Nanobody variants against a bacterial thiamine-binding protein domain

The target is a bacterial thiamine-binding protein domain-containing protein, possibly just one domain of it.

Target sequence: MLVLFSTFPVDKGESLSSEVARVIQLIDDSGLNYQTTAMGTLIEGEWDQVMALVKQCHMALRQSSRRVYTRLTIDDREGAKDQLTGKVASIETRLGKGIRK

Starting nanobody binder (both chains numbered sequentially): EVQLVESGGGLVQPGGSLRLSCAASDYISSFDMIGWYRQAPGKGREFVAAILDGVDTEYADSVKGRFTISRDNSKNTVYLQMNSLRAEDTAVYYCAAFRGGGGFSLYWGQGTQVTVSS

This is the structural model for those sequences.
């Protein structure tokens, strides 16, 4: 399952950068495959694993913020595997260079 | 690189109005959030108002009913209409945009000064 994910606290001024870093750390600590894009973070994993991570990130922000805005797009296709590596590799082949992660 | 350019700041009397503009170098619909923060002398930046996912809005309690955020997609510009201005609204106003990519990209403009003084 491939998920495009973003989450942020709405009511944070100076602490916004630190809250964003906290979410990135939770994603990295999860051990799930993920890659950055201009449109959000792509996360690959099983349904329960990905949804548990999404909940953890959202609730971590919600502990210190009145409003958290979360976007989630799910592409769940039977038999699909290693979609992150394949999609990034295809882009890199066409451009002739690596994409920053 | 995303650039945000604020304009429309100035000196205004209490009870007056001012309209700030933020021109973006990328489509404003591509941001999860675009809006306004402010910083008074000796204080941290505080949230003022934002457009969320292009469709919803949020305001700080201190500005509700007085400030209105809006956008013009054809001009790629976000506006802050500030009415019934008070001395405590004096600050540098920053346009900010957030994109929830893997780095959770946060972009800031240079700021525009708003001074409310009699």
């Amino acid at each position: 399952m491939l998920v495009l994910f973003s989450t942020f606290p709405v009511d944070k001024g100076e602490s916004l950068s630190s809250e964003v870093a906290r979410v990135i750390q939770l994603i990295d600590d999860s051990g799930l495959n993920y890659q950055t894009t201009a449109m959000g973070t792509l996360i690959e994993g099983e349904w329960d694993q990905v949804m548990a991570l999404v909940k953890q990130c959202h609730m971590a922000l919600r502990q210190s913020s009145r409003r958290v805005y979360t976007r989630l797009t799910i592409d769940d296709r039977e038999g699909a595997k290693d979609q992150l590596t394949g999609k990034v590799a295809s882009i890199e082949t066409r451009l002739g260079k690596g994409i920053r992660k | 690189e995303v650039q945000l350019v604020e304009s429309g700041g100035g000196l205004v009397q209490p009870g007056g109005s001012l309209r700030l503009s933020c021109a973006a170098s990328d489509y404003i619909s591509s941001f999860d959030m675009i809006g306004w923060y402010r910083q008074a002398p000796g204080k941290g930046r505080e949230f003022v108002a934002a457009i969320l996912d292009g469709v919803d809005t949020e305001y700080a309690d201190s500005v509700k009913g007085r400030f209105t955020i809006s956008r013009d997609n054809s001009k790629n510009t976000v506006y802050l209409q500030m009415n019934s201005l008070r001395a405590e609204d004096t600050a540098v106003y920053y346009c900010a945009a957030f994109r929830g990519g893997g780095g959770f990209s946060l972009y800031w403009g240079q700021g525009t000064q708003v001074t409310v003084s009699s």

Every structure and outcome here reflects how a predictive model sees the interface, and none is a laboratory measurement.

Variant 1. The edits p.Glu58Gly, p.Phe98Leu and p.Gly102Ser are predicted to be tolerated, with no real gain. The starting binder has no reliable placement on the target. Here its Leu98 meets target Phe8, its Ser102 meets target Ile24 and its Gly58 grazes target Arg67, but these contacts bring no advantage. The start remains the running best.

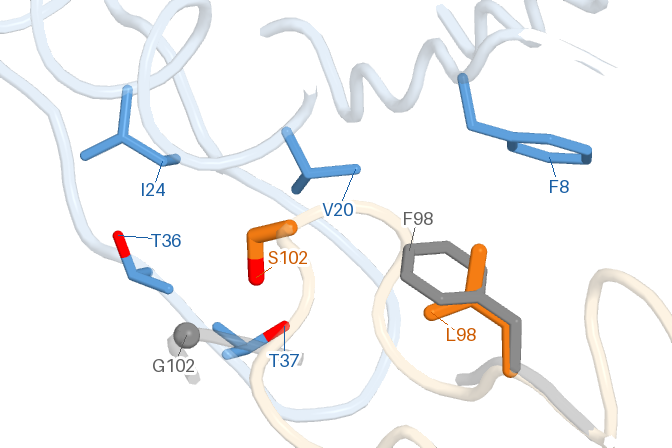
Edits p.Gly102Ser and p.Phe98Leu near target Phe8, Val20 and Ile24, with the old binder overlaid on the new pose (old side chains gray, new ones orange, target residues blue). Here and below, any dashes link polar atoms that lie close in one sampled model; the text follows the consensus of the predictions, so the two can differ.

Variant 2. Together, p.Asp32Glu, p.Leu52Phe and p.Gly100Pro are predicted to be damaging and are dropped. They lengthen an acid in CDR1, add bulk to CDR2 and stiffen CDR3. Neither design docks convincingly, so contacts cannot explain the decline.

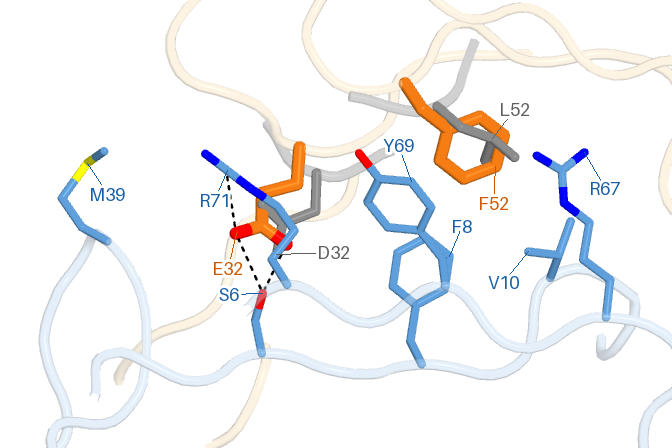
Edits p.Leu52Phe and p.Asp32Glu with target Phe8, Val10, Tyr69 and Arg71.

Variant 3. The pair p.Leu52Ile and p.Leu106Phe is predicted to be tolerated, leaving the running best unchanged. Both edits, in CDR2 and CDR3 respectively, exchange one hydrophobic side chain for another, and the binder's position stays uncertain.

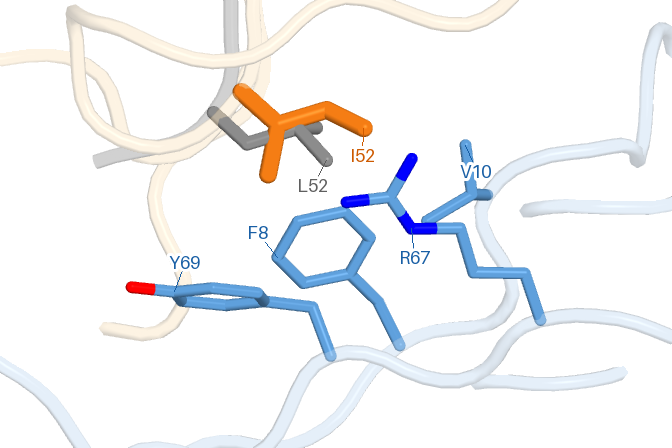
Edit p.Leu52Ile with target Phe8, Val10, Arg67 and Tyr69.

Variant 4. With p.Leu52Val, p.Asp56Val and p.Phe104Tyr, the prediction is neutral. Binder Val52 lies against target Phe8, Val10 and Tyr69, binder Val56 skims target Arg67, and binder Tyr104 reaches target Val20 and Ile24. These largely hydrophobic pairings are chemically reasonable, but do not displace the start.

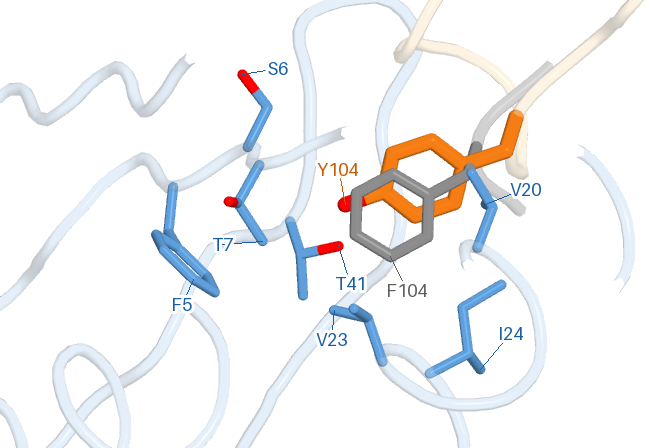
Edit p.Phe104Tyr with target Thr7, Val20 and Ile24.

Variant 5. The edits p.Asp53Asn, p.Thr57Ser and p.Gly102Ser are predicted to be tolerated, without benefit. Removing a charge and a methyl group from CDR2 while adding a hydroxyl to CDR3 yields no dependable pose. None is carried forward.

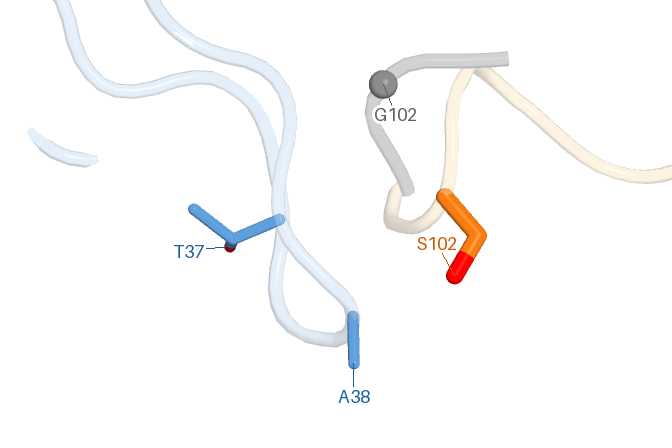
Edit p.Gly102Ser near target Thr37 and Ala38, with the old binder overlaid on the new pose.

Variant 6. Combining p.Glu58Asp, p.Gly100Ala and p.Phe104Tyr is predicted to be advantageous and gives a new running best. The binder now has a defined pose. Its Asp58 forms salt bridges with target Arg66 and Arg67 and touches target Val10. In CDR3, Tyr104 hydrogen-bonds to the backbone of target Thr7 and rests on target Val20, while Ala100 brushes target Ser6. An acid facing neighbouring arginines is a plausible anchor, although the gain belongs to the set. Tyr104 was also in variant 4, which brought no improvement.

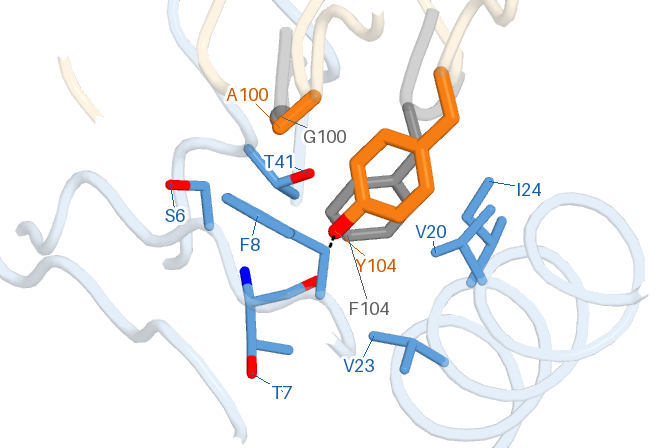
Edits p.Phe104Tyr and p.Gly100Ala with target Ser6, Thr7, Phe8 and Val20.

Variant 7. The set p.Leu52Ile, p.Asp56Leu and p.Gly103Phe is predicted to be advantageous and is carried forward. Binder Leu52 contacted target Val10 and Tyr69, and isoleucine adds target Phe8. Binder position 56 trades a salt bridge with target Arg67 for packing against target Tyr69. Binder position 103 moves its faint contact from target Ile24 to Thr36. Better coverage of the hydrophobic strand surface may outweigh the losses, which include binder Tyr104's hydrogen bond, binder Phe47's contact with target Val10 and binder Leu106's with target Leu16.

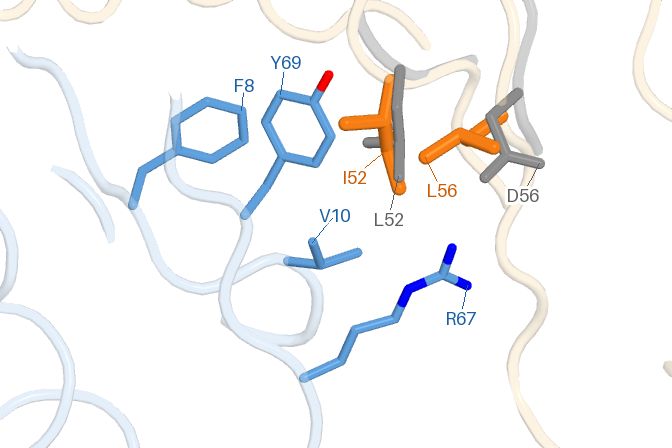
Edits p.Leu52Ile and p.Asp56Leu with target Phe8, Val10, Arg67 and Tyr69.

Variant 8. The CDR3 edits p.Arg99Ser and p.Leu106Asp are predicted to be strongly advantageous, and this becomes the running best. Neither position holds a persistent target contact before or after, so the effect is presumably indirect, perhaps through loop shape or a more negative charge. Binder Tyr37 switches its hydrogen bond from the backbone of target Lys12 to that of Gly13. Binder Phe47 regains target Val10, and binder Asp53 settles against target Arg71. Meanwhile binder Phe98 leaves target Phe8, and binder Gly102 loses its backbone bond to target Thr37.

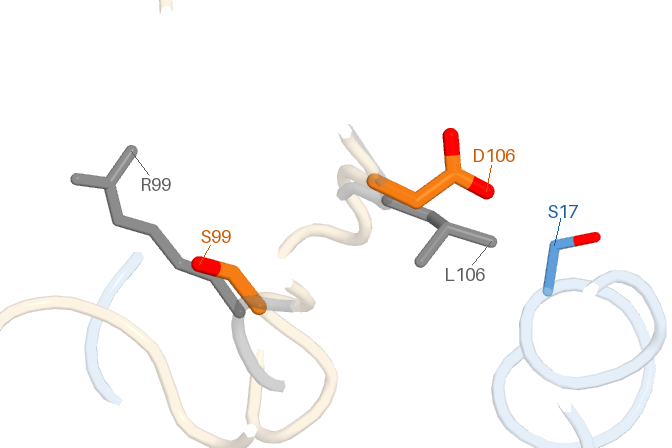
Edits p.Leu106Asp and p.Arg99Ser with target Ser17.

Variant 9. Introducing p.Asp53Leu, p.Gly101Thr and p.Tyr104Asp is predicted to be severely damaging, and the pose becomes unreliable. In the running best, Asp53 hydrogen-bonds to target Tyr69 and pairs with target Arg71, neither of which a leucine side chain can do. The backbone of binder Gly101 bonds to target Ser6. Binder Tyr104 covers target Leu16, Ser17 and Val20, a mostly nonpolar helical patch that probably suits aspartate poorly. The edits are discarded.

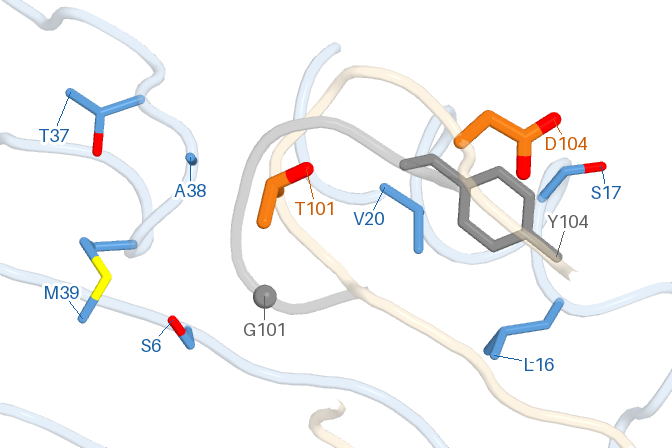
Edits p.Gly101Thr and p.Tyr104Asp near target Ser6, Leu16, Ser17 and Val20, with the variant overlaid on the earlier pose.

Variant 10. The pair p.Met33Tyr and p.Ile52Val is predicted to be highly damaging and is not kept. Binder Met33 and Ile52 share target Phe8 and Val10, with Ile52 also reaching target Tyr69, but the variant has no credible placement. Valine reached all of these in variant 4, so crowding by the rigid tyrosine is a possible cause, though it is not tested alone.

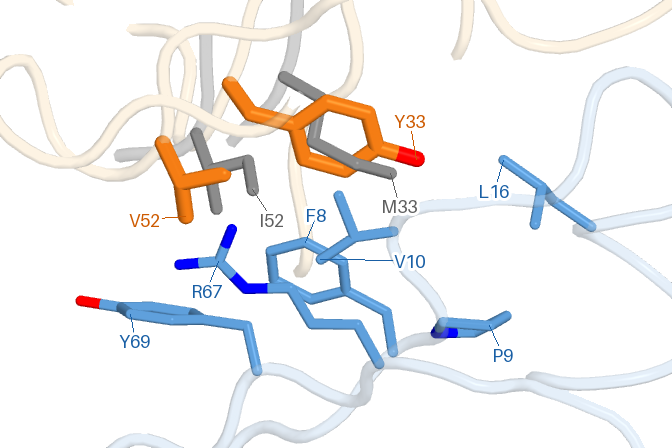
Edits p.Ile52Val and p.Met33Tyr with target Phe8, Val10 and Tyr69.

Variant 11. For p.Phe103His with p.Tyr104Phe, the prediction is strongly damaging, and the running best stands. Binder His103 keeps phenylalanine's contacts with target Thr36, Thr37 and Ala38, including the backbone bond to Thr37. Binder Phe104 still covers target Leu16, Ser17 and Val20. Binder Gly101 loses its bond to target Ser6, but otherwise the contacts say little about so large a decline.

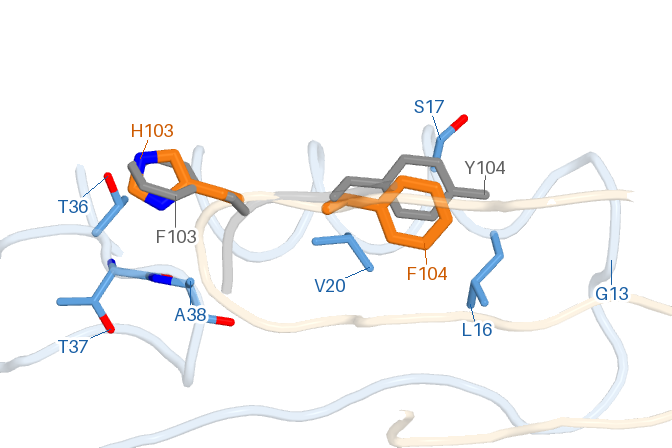
Edits p.Phe103His and p.Tyr104Phe with target Leu16, Val20, Thr36 and Thr37.

Variant 12. The edits p.Ile52Val, p.Asp58Glu and p.Gly102Pro are predicted to be very damaging and are set aside. Binder Val52 keeps isoleucine's partners, while binder Glu58 retains the salt bridge to target Arg67 but not Arg66. Binder Pro102 presses on and backbone-bonds to target Thr36, which glycine only skimmed. The pose shifts, and binder Tyr37 and Phe98 both let go of target Gly13. The longer acid may fit less well, and proline may reshape CDR3.

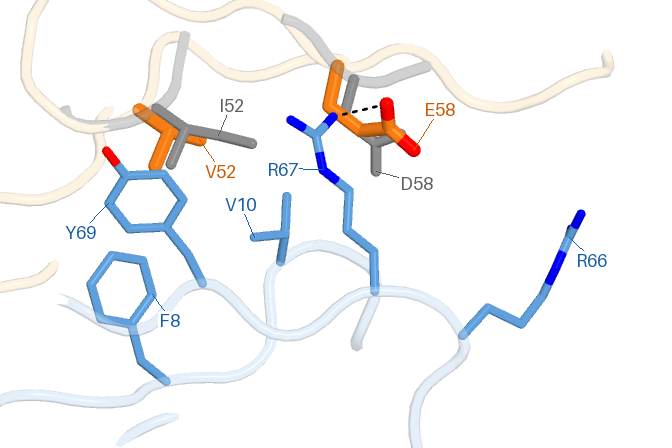
Edits p.Ile52Val and p.Asp58Glu with target Phe8, Val10, Arg66 and Arg67.

Variant 13. Rewriting CDR3 with p.Gly102Pro, p.Phe103Arg and p.Tyr104Met is predicted to be severely damaging. Binder Pro102 takes over target Thr36, Thr37 and Ala38, while Arg103 finds no lasting partner and Met104 keeps only target Val20. Binder Arg45 gains a salt bridge with target Glu14, but binder Tyr37 loses its bond to target Gly13. The new contacts apparently cannot replace those of the aromatic rings, and the running best stays.

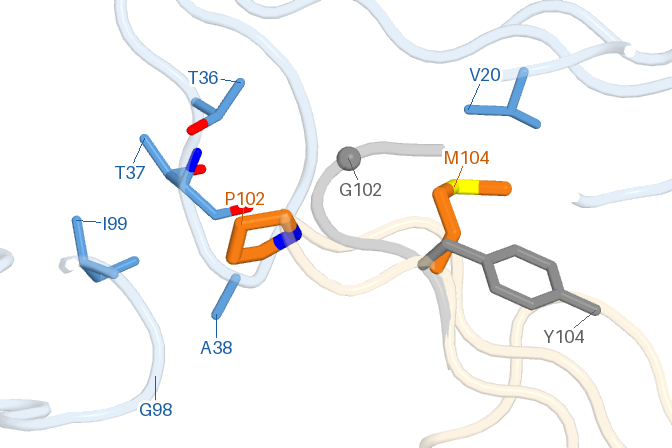
Edits p.Gly102Pro and p.Tyr104Met near target Val20, Thr36, Thr37 and Ala38, with the old binder overlaid on the new pose.

Variant 14. Together, p.Asp32Asn and p.Phe98Tyr are predicted to be highly damaging and are dropped. Binder Asn32 still touches target Phe8 but, being uncharged, loses the salt bridge with target Arg71. Binder Tyr98 keeps target Leu16 and trades Gly13 for Phe8 and Val20. Binder Asp53 also stops packing against target Arg71, and binder Tyr37 loses its bond to target Gly13. Weaker engagement of the arginine and the loop could both contribute.

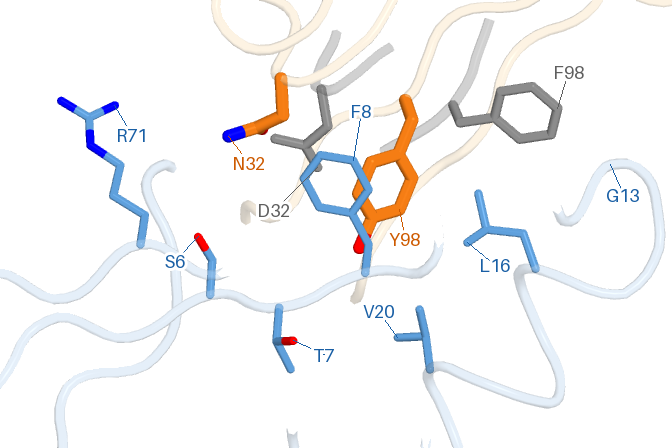
Edits p.Phe98Tyr and p.Asp32Asn with target Phe8, Gly13, Leu16 and Arg71.

Variant 15. The pair p.Gly102Leu and p.Phe103Gly is predicted to be strongly damaging, so the running best holds. Binder Leu102 inherits the backbone bond to target Thr37 and contact with Ala38, leaving binder Gly103 only glancing contacts. The pose moves, and binder Tyr37 loses its bond to target Gly13 while binder Phe47 leaves target Val10. Moving the bulk one position earlier seems to disturb the wider fit.

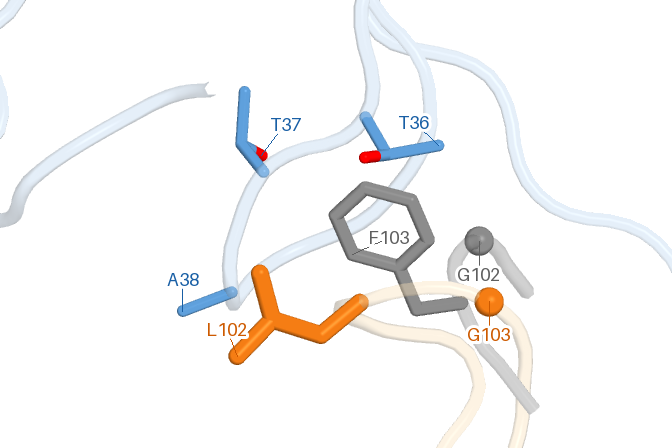
Edits p.Gly102Leu and p.Phe103Gly near target Thr36, Thr37 and Ala38, with the old binder overlaid on the new pose.

Variant 16. The set p.Asp32Val, p.Met33Ile and p.Gly101Lys is predicted to be damaging and is not retained. Binder Val32 touches target Phe8, Tyr69 and Arg71 but cannot form aspartate's salt bridge. Binder Ile33 preserves methionine's partners, and binder Lys101 meets target Ala38 instead of bonding to Ser6. The pose shifts, pulling binder Ile52 off target Phe8. The added packing may only partly offset the lost polar bonds.

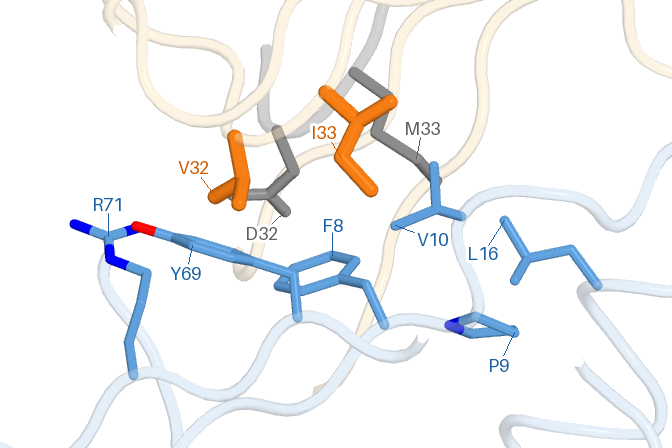
Edits p.Met33Ile and p.Asp32Val with target Phe8, Val10, Tyr69 and Arg71.

Variant 17. With p.Asp53Gln, p.Asp58Ser and p.Phe103Tyr, the prediction is severely damaging, and the edits are discarded. No trustworthy pose remains. Binder Asp53 had paired with target Arg71 and binder Asp58 with target Arg66 and Arg67, so neutralizing both is a likely cause. The added hydroxyl on binder residue 103, which had lain along target Thr36 to Ala38, cannot be judged separately.

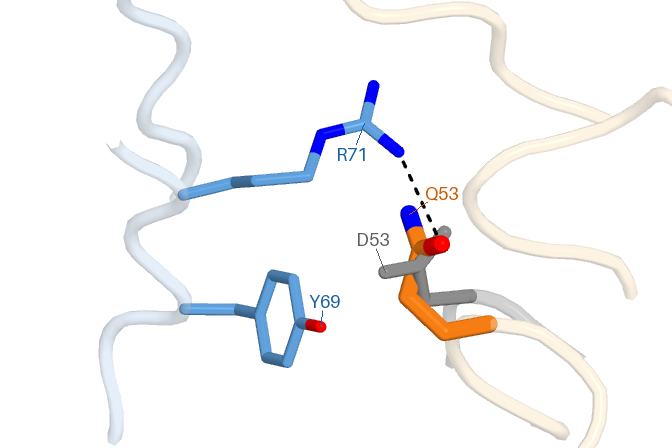
Edit p.Asp53Gln with target Tyr69 and Arg71.

Variant 18. The edits p.Leu56Tyr, p.Tyr59Arg and p.Tyr104Met are predicted to be very damaging and are not kept. Binder Tyr56 still meets target Tyr69, and binder Met104 keeps the helix contacts. Binder Arg59, however, loses tyrosine's backbone bond to target Arg66 and only grazes it, possibly because like charges repel. Binder Gly101's bond to target Ser6 also disappears.

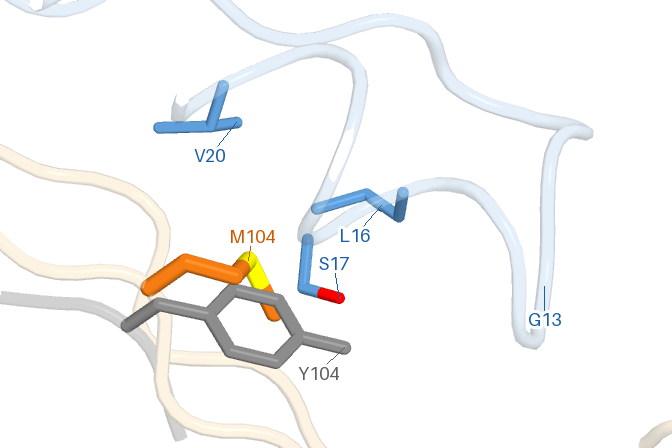
Edit p.Tyr104Met with target Gly13, Leu16, Ser17 and Val20.

Variant 19. Pairing p.Met33Asn with p.Tyr104Lys is predicted to be highly damaging, and the running best is unchanged. The binder's placement becomes uncertain. Its Met33 had covered target Phe8 and Val10, and its Tyr104 target Leu16, Ser17 and Val20. An amide and a charged amine probably match these largely hydrophobic surfaces poorly.

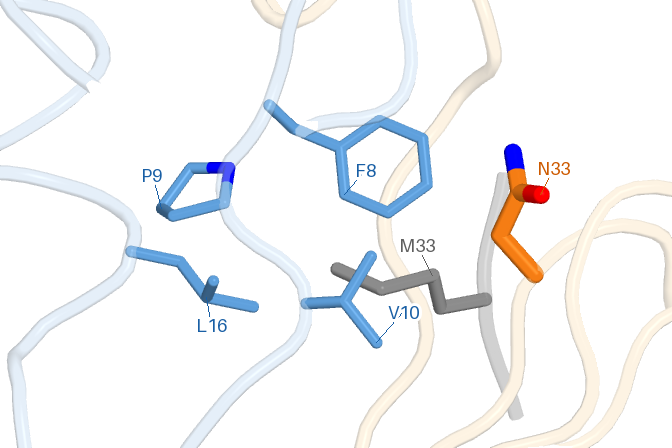
Edit p.Met33Asn with target Phe8, Pro9, Val10 and Leu16.

The overall best is variant 8, which has a confidently modelled interface and is predicted to be far better than the start. It carries p.Leu52Ile, p.Asp56Leu, p.Glu58Asp, p.Arg99Ser, p.Gly100Ala, p.Gly103Phe, p.Phe104Tyr and p.Leu106Asp.

Final sequence: EVQLVESGGGLVQPGGSLRLSCAASDYISSFDMIGWYRQAPGKGREFVAAIIDGVLTDYADSVKGRFTISRDNSKNTVYLQMNSLRAEDTAVYYCAAFSAGGFYSDYWGQGTQVTVSS

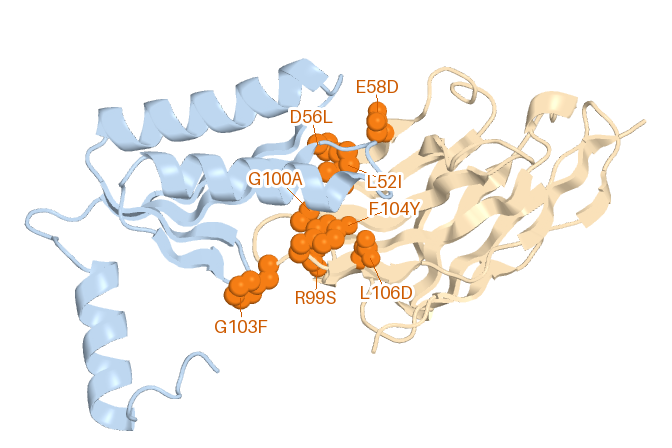
The whole final complex, with the target pale blue, the binder pale orange and side chains that differ from the start as orange spheres.

The predictions favor a hydrophobic centre bordered by acids, although every variant combines edits and so single-residue preferences are inferences. Binder Met33, Phe47, Ile52 and Leu56 supply nonpolar side chains for the patch formed by target Phe8, Val10 and Tyr69. Short acids face the target's arginines: binder Asp32 and Asp53 at Arg71, and binder Asp58 at Arg66 and Arg67. The backbones of binder Thr57 and Tyr59 reinforce that edge, while framework Tyr37 and Trp108 hold the target loop around Gly13.

In CDR3, the predictions favor small residues at 100 to 102 between aromatic ones. Binder Phe98, Ala100 and Tyr104 cover the target helix around Leu16, binder Gly101 bonds to target Ser6, and binder Phe103 lies along target Thr36 to Ala38. Ser99 and Asp106 are favored as a pair despite making no steady contact.

The models argue against neutralizing the acids, putting polar side chains at binder position 33 or charged ones at 59, 103 or 104, and adding bulk or proline at 101 and 102. Even conservative swaps of the rings at 103 and 104 fare badly together, so keeping the same contacts is no guarantee of keeping the predicted binding.